# Designing a minibinder against a Cro-like protein

The target is a Cro-like protein: MNVAICDIIDHMSTLRDYIKSQPRKSRKEWADCFGISRPYLYGLMEGTRHPSLDVALRIADITEGAVPVMAWPNLAAVIRAATPTRQPRQPKRKAGVA

The starting binder is: MSVREILEKYLEAVERGDAEEAQEMQEPFVMAVLGDYIKGELSREEAIELAERMLEGHKRYRKNFEGSEEDAERIDLFIKFLEEMIRYFKSQ

Co-folded model of the target and the binder:
């Protein structure tokens, strides 16, 4: 069985790298596959445009996780930004007193 | 660690008021839910249930949050992210 190159070793690929690793398809065929326009696909591959969450989820689903939601800087930033900024550990004021 | 274990650790941390531990569970949760869903190891209904439980817990965390406005905005962004993710699962 031929396991996709990115499934085990590199669980995160750029969309450009994923497409280059696949059997050849035209940009129109890839755009149709992801349900987006050709200009939008081109922007995503170049990194000049950001996907909506819906588009990113569709890409992750179609690529079987090779291009996950976290591979997109804008979405990774939202997930990480929703977590309070890591701060130097502050000593607890008092242990054992509530 | 399973998605359910991640969610349980998150909810326990919220209940204890341990913001550091709670925040450590957020990214692992998203990655596990989406990954398991894509692999077919988590049903659509299960993904919705778990995401809704995370959302409810995150809203509780937001309600009690006393940090900076900047961090509060980050929490609000993740709430919106969870709502969009739930909408996606429901549309499938």
């Amino acid at each position: 069985m031929n396991v996709a190159i990115c499934d085990i070793i590199d669980h995160m690929s750029t969309l450009r790298d994923y497409i280059k690793s696949q059997p050849r398809k035209s940009r129109k065929e890839w755009a149709d596959c992801f349900g987006i326009s050709r200009p939008y696909l081109y922007g995503l591959m170049e990194g000049t445009r950001h996907p909506s969450l819906d588009v990113a989820l569709r890409i992750a689903d179609i690529t079987e996780g090779a291009v996950p939601v976290m591979a997109w800087p804008n979405l990774a930033a939202v997930i990480r930004a929703a977590t309070p900024t890591r701060q130097p550990r502050q000593p607890k004021r008092k242990a054992g007193v509530a | 660690m399973s998605v359910r274990e991640i969610l349980e650790k998150y909810l326990e941390a919220v209940e204890r008021g341990d913001a550091e531990e709670a925040q450590e569970m957020q990214e692992p949760f998203v990655m596990a839910v989406l990954g398991d869903y894509i692999k077919g190891e988590l049903s659509r209904e299960e993904a919705i249930e778990l995401a809704e439980r995370m959302l409810e817990g995150h809203k509780r965390y937001r309600k009690n949050f006393e940090g900076s406005e900047e961090d509060a905005e980050r929490i609000d962004l993740f709430i919106k992210f969870l709502e969009e993710m739930i909408r996606y699962f429901k549309s499938q």

All structures, and the effect of each sequence change, are inferred from computer predictions rather than measured.

## The binder's second helix and its surroundings

Does E41→R strengthen the binder's predicted hold on the target? Yes, it does, and this design becomes the baseline, the best so far, against which later swaps are judged. Position 41 lies in a binder loop, where neither glutamate nor arginine keeps a contact with the target. Nearby, binder K39 gains a hydrogen bond to the backbone of target E64, while binder F81 loses touch with target V69. A positive charge may suit this acidic part of the target better, though any such effect is indirect.

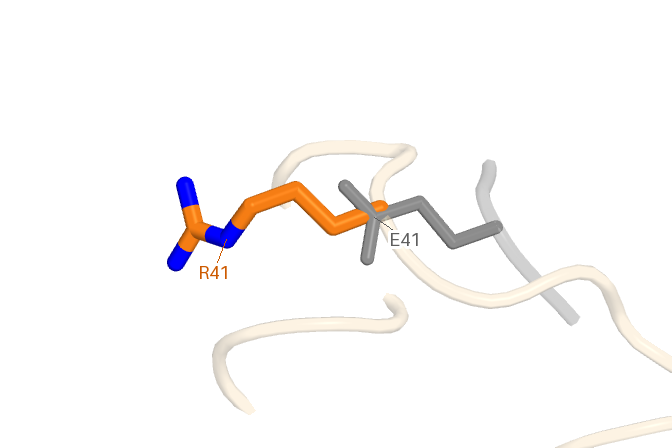
E41→R, with no target residue near enough to draw; close-ups show the old side chain in gray, the new one in orange and target residues in blue. These views use one predicted model apiece and draw its polar contacts as dashes; the text counts only contacts that most of the models share.

Does Q23→Y leave binding unchanged? No, predicted binding goes down, so Q23 stays. In the binder's second helix, this glutamine only grazes target R80, T83 and P84. Tyrosine lies against target A82, T83 and P84, the binder shifts, and its F81 picks up target V69 and V78. The added contacts don't explain the decline, but they show that more packing need not make a better design.

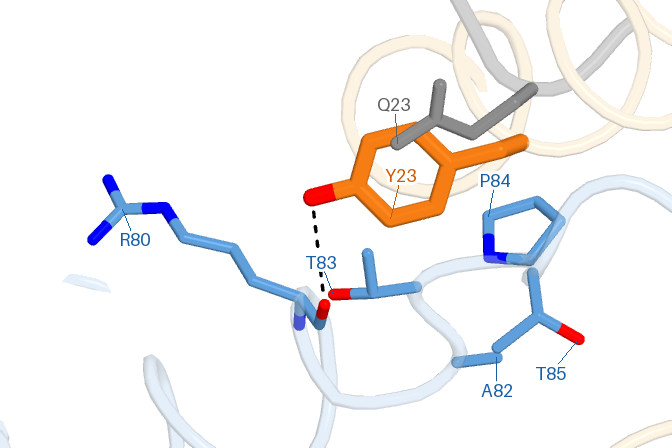
Q23→Y beside target R80, A82, T83, P84 and T85.

Can you say whether I75→A raises binding? It doesn't; predicted binding is about flat, and the baseline stands. Neither side chain has a lasting target contact from this spot in the binder's fourth helix, which may be why trimming it matters little.

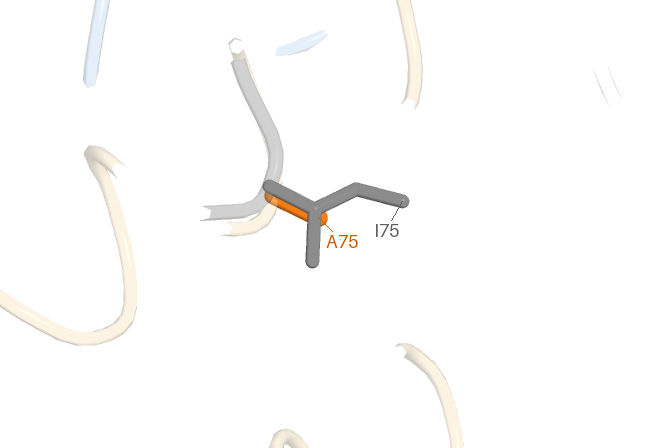
I75→A, with the old binder laid onto the new pose and no target residue close enough to show.

Would the binder bind better or worse after Q26→W? Worse, by the prediction, and the swap is dropped. From the second helix, the glutamine forms a hydrogen bond to the backbone of target I79. Tryptophan gives that up and rests on target A82. Binder F81 and Y88 gain contacts with target V78 and D54 respectively, but binder E27 comes away from target M70. The double ring may be too bulky to fit without disturbing its neighbours.

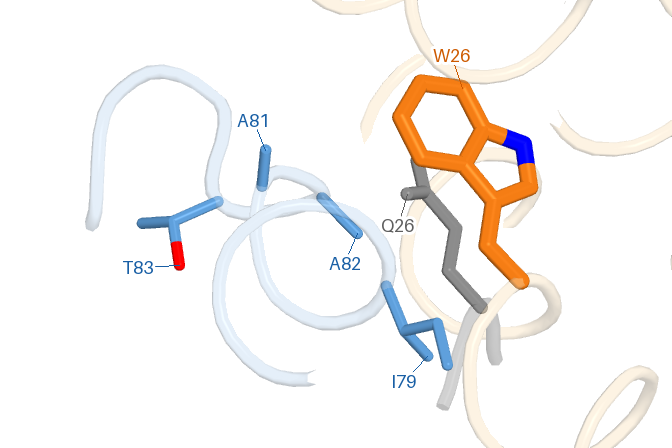
Q26→W near target I79, A81, A82 and T83.

Is L34→Y a neutral change as far as binding goes? No, it is predicted to be highly detrimental, and leucine stays. Further along the second helix, L34 nestles against target L57 and V69. With tyrosine, the binder cannot be placed reliably on the target, so there are no new contacts to trust. A longer, rigid side chain with a polar tip probably fits this hydrophobic patch poorly.

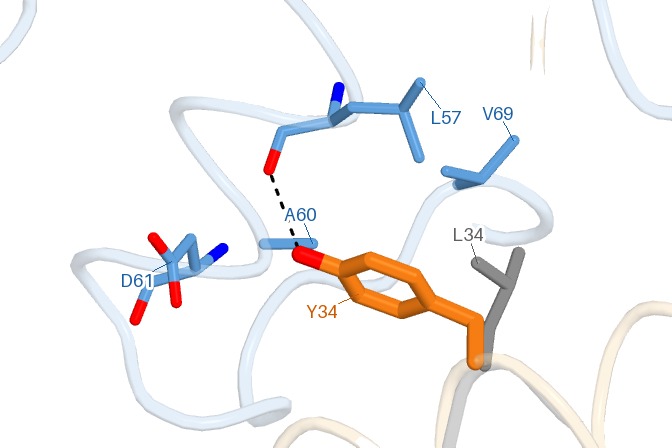
L34→Y among target L57, A60, D61 and V69.

Is binding to the target diminished in the E27→Q variant? Yes, modelled binding is greatly diminished, so E27 is retained. This second-helix glutamate leans on target M70 and forms a salt bridge with target R80. Glutamine has nearly the same shape but no charge, and it leaves the complex without a dependable arrangement. That suggests the charge pairing is what counts here.

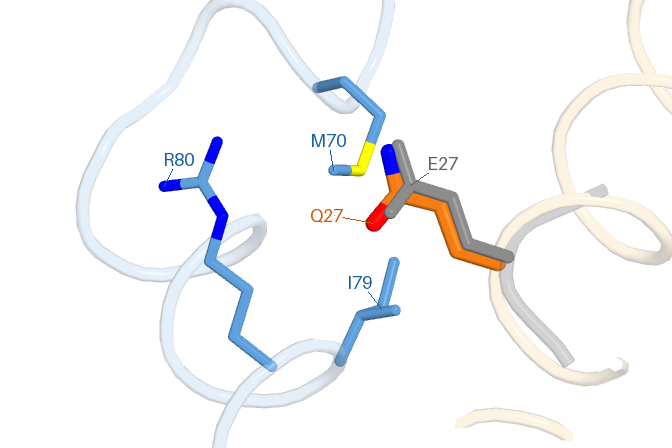
E27→Q with target M70, I79 and R80.

## The fourth helix and the patch around target L53 and L57

Does Y88→W tighten the binder's grip? Yes, it strengthens predicted binding, and W88 joins R41 in the baseline. Tyrosine, in the fourth helix, sits against target L57 and donates a hydrogen bond to target D61. Tryptophan loses that bond but packs against both residues, and the binder moves so that its F81 reaches target V78. The broader ring may cover this face of the target helix well enough to outweigh the lost bond.

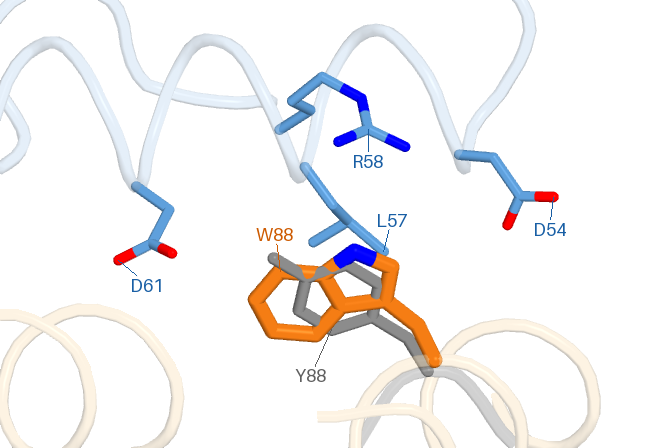
Y88→W facing target D54, L57, R58 and D61.

Does G67→N + E84→R leave binding where it was? No, computed binding falls steeply, and neither swap is kept. Binder position 67, in a loop, has no stable target contact before or after. In the fourth helix, E84 merely brushes target L53, whereas arginine presses against it, and the pose changes. These contacts don't account for the fall, and the two swaps cannot be judged separately.

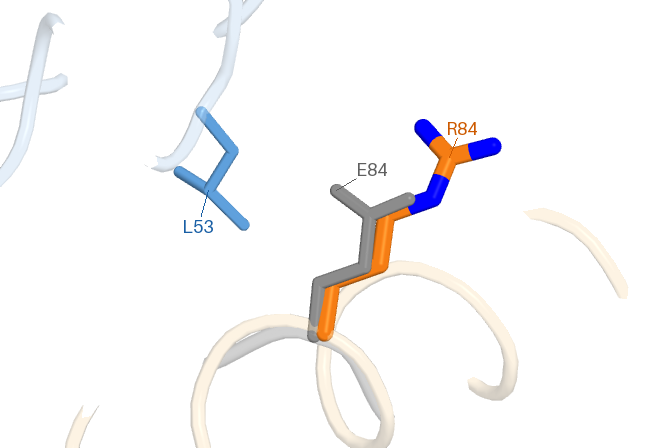
The E84→R swap next to target L53.

Would you say that E84→D raises binding? It doesn't; binding is expected to stay about level, so E84 remains. The shorter aspartate keeps the negative charge and, like glutamate, only skims target L53, although the binder repositions. Side-chain length seems to matter little between these two acids.

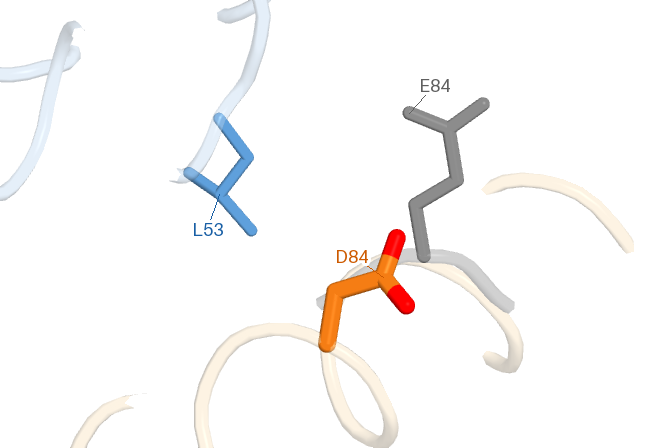
E84→D next to target L53.

Is the binder better or worse off after F81→Q? Its predicted binding is much worse, and the swap is set aside. From the fourth helix, the phenylalanine ring contacts target L53, V78 and I79, bridging two target helices. Glutamine yields no trustworthy pose, presumably because a polar amide is a poor substitute for a nonpolar ring among these hydrophobic side chains.

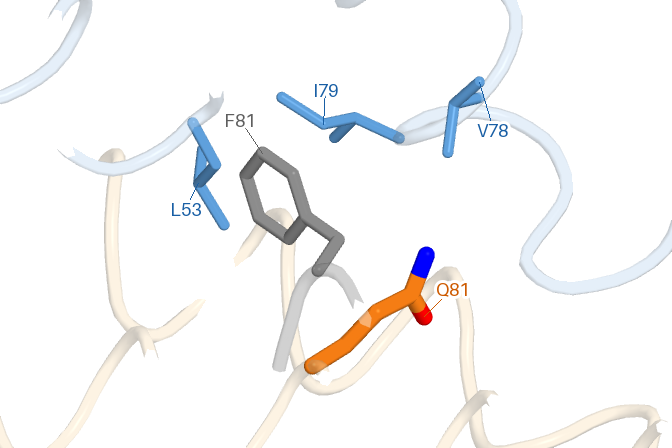
F81→Q with target L53, V78 and I79.

Is Q92→M neutral for binding? No, it is strongly detrimental in the prediction, so Q92 stays. This is the binder's last residue, in a loop, and it makes only glancing contact with target D61. Yet with methionine, the binder's placement becomes uncertain. A polar end may be preferable beside that aspartate, but so faint a contact doesn't explain so large a loss.

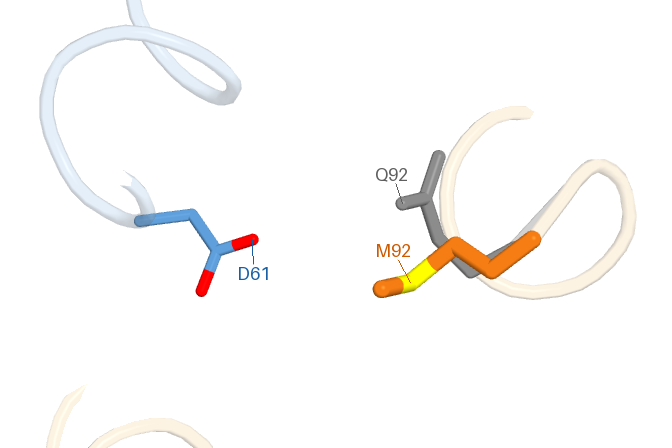
Q92→M beside target D61.

Is binding diminished by L34→Y now that the baseline carries W88? Yes, predicted binding again drops sharply, and L34 is kept. The leucine still rests on target L57 and V69, and tyrosine again leaves no reliable picture of the complex. The same result in two backgrounds supports the idea that this patch suits a compact, nonpolar side chain.

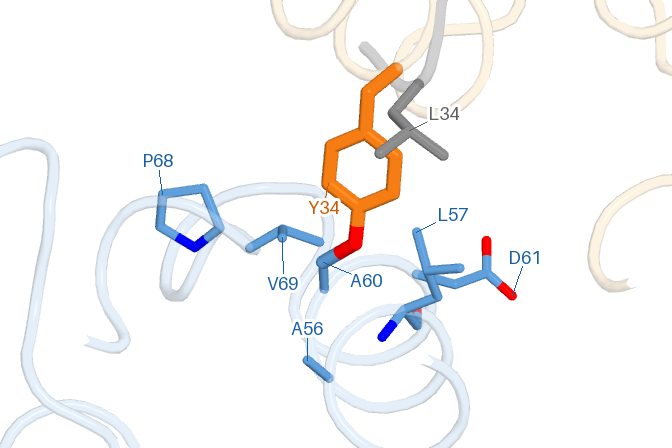
L34→Y amid target A56, L57, A60, D61, P68 and V69.

## The periphery and the target's C-terminal loop

Does K63→A strengthen how the binder holds onto the target? No, modelled binding stays roughly where it was, and the baseline is unchanged. The pose moves, but neither lysine nor alanine at this third-helix position consistently meets the target, so the lysine's charge appears dispensable.

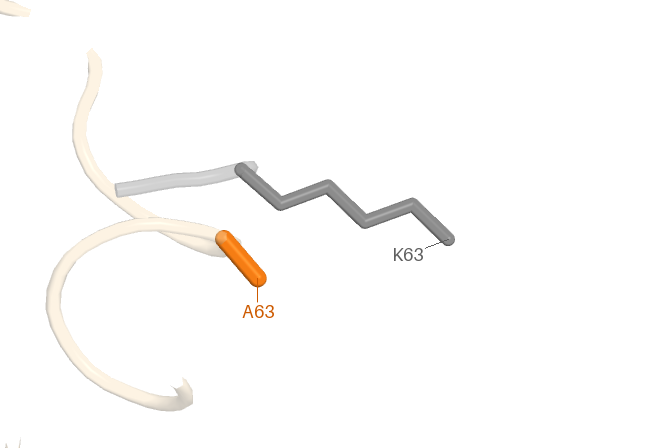
K63→A, with no target residue within drawing distance.

Does E20→Q leave binding unchanged? Yes, it is predicted to be essentially unchanged, and E20 stays. Early in the second helix, neither residue holds a contact with the target. Compare binder position 27, where the same swap removes a salt bridge: the value of a charge seems to depend on whether it has a partner.

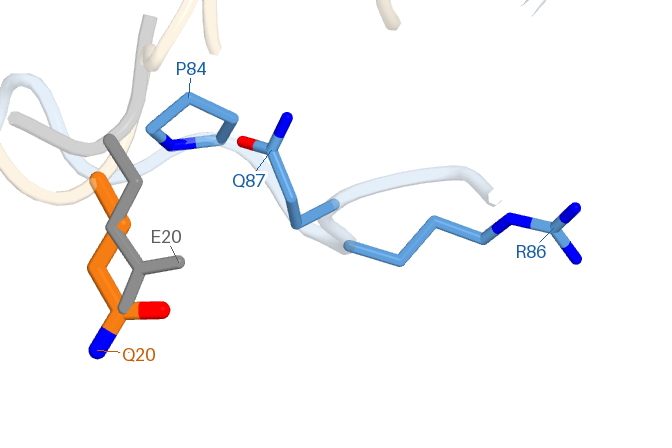
E20→Q with target P84, R86 and Q87.

Can you tell whether D71→P raises binding? It doesn't; it lowers predicted binding and is not carried forward. The aspartate, in the fourth helix, lightly touches target P84. Proline loses that contact and the binder shifts. Because proline lacks the backbone hydrogen used in helical bonding and restricts the chain's shape, it may also unsettle this part of the helix.

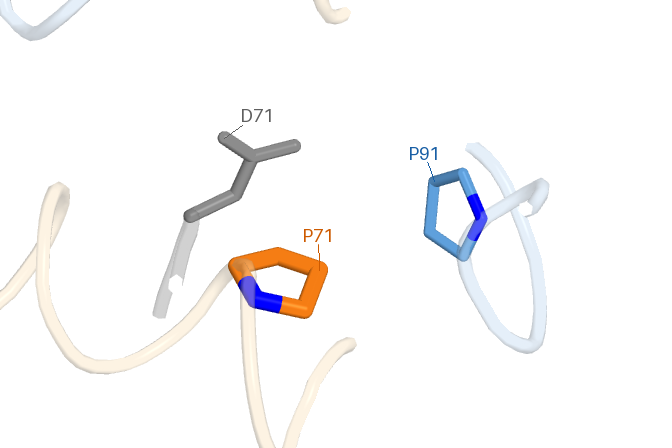
D71→P with target P91, the old binder laid onto the new pose.

## Around target I79 and E64

Would binding be better or worse after F81→H? Far worse, according to the prediction, so phenylalanine remains. Its contacts with target L53, V78 and I79 give way to a complex too uncertain to interpret. Histidine is aromatic, but smaller and more polar. Taken with the glutamine design, this suggests that the site needs hydrophobic bulk and that a ring alone is not enough.

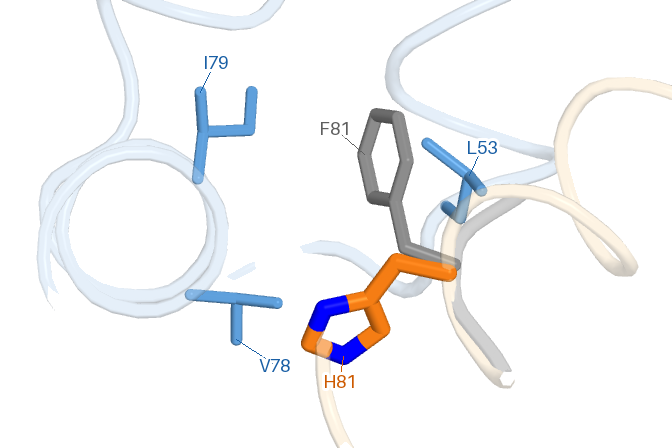
F81→H laid onto the earlier design's pose, with target L53, V78 and I79.

Is Q26→G a neutral swap? No, it is very detrimental to computed binding, and it is discarded. In this baseline, the glutamine bonds to the backbone of target I79 and also lies against target A82. Glycine just grazes target T83. As the binder moves, its W88 gains target D54, but its Q23 loses target T83 and its F78 loses target I79. Removing the side chain probably leaves a gap, and glycine may also loosen the second helix.

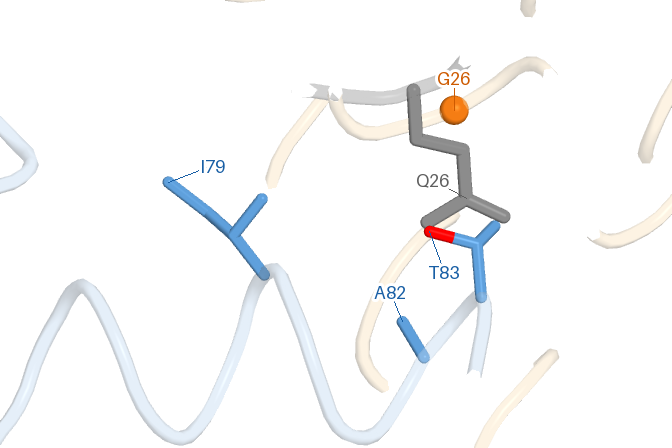
Q26→G near target I79, A82 and T83.

Is binding diminished in the Q26→I + D71→E design? No, predicted binding is enhanced, and both swaps enter the baseline. Isoleucine trades glutamine's hydrogen bond to target I79 for packing against that residue, and keeps the contact with target A82. The longer glutamate settles onto target P84, which aspartate scarcely reaches.

The pose adjusts as well. Binder Q23 stops packing against target T83, but meets target R80 and bonds to the backbone of target I79, while binder H58 bonds to the backbone of target A82. A closer fit along this stretch may underlie the gain, though neither swap can be credited alone.

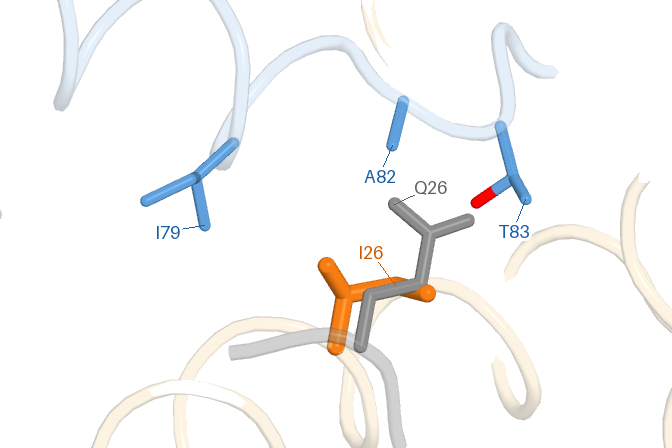
The Q26→I swap near target I79, A82 and T83.

Does K39→G strengthen the binder's hold? No, predicted binding gets much weaker, and K39 stays. At the end of the second helix, the lysine makes a hydrogen bond to the backbone of target E64. With glycine, no convincing pose emerges. The lost bond, a more flexible helix end, or both could be responsible.

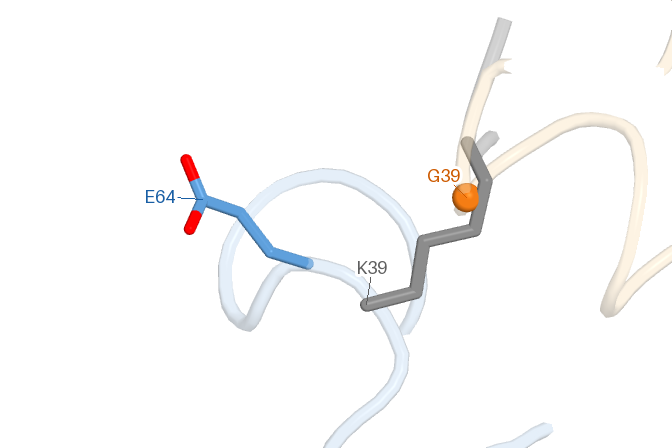
K39→G beside target E64.

## The interface as a whole

The best design overall carries Q26→I + E41→R + D71→E + Y88→W and is predicted to bind far better than the start, with a confidently modelled interface.

Its sequence is: MSVREILEKYLEAVERGDAEEAQEMIEPFVMAVLGDYIKGRLSREEAIELAERMLEGHKRYRKNFEGSEEEAERIDLFIKFLEEMIRWFKSQ

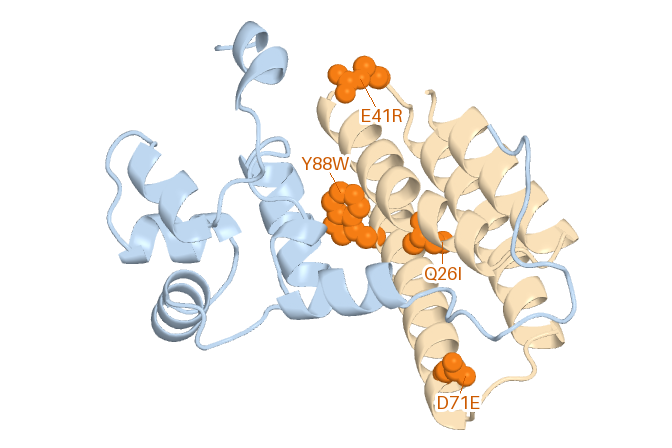
The whole final complex, with the target in pale blue, the binder in pale orange and side chains that differ from the start as orange spheres.

The predictions favor a hydrophobic face built from the binder's second and fourth helices. They prefer a compact leucine at 34 against target L57 and V69, a nonpolar ring at 81 against target L53, V69, V78 and I79, and a broad tryptophan at 88 across target L57 and D61. Isoleucine at 26, on target I79 and A82, is favored together with glutamate at 71, on target P84. Binder V30, M31, I38 and F78 add further packing, though no swap tests them.

Around that face, the predictions favor an acid at binder position 27 to pair with target R80, glutamine at 23 and lysine at 39 to bond with the target's backbone, and arginine over glutamate at 41. The single swaps tried at binder positions 20, 63, 75 and 84 make little difference.

The predictions argue against large aromatics at binder positions 23, 26 and 34, polar residues at 81, glycine at 26 or 39, proline at 71, and losing the charge at 27. For less clear reasons, they also disfavor Q92→M and the pair G67→N + E84→R.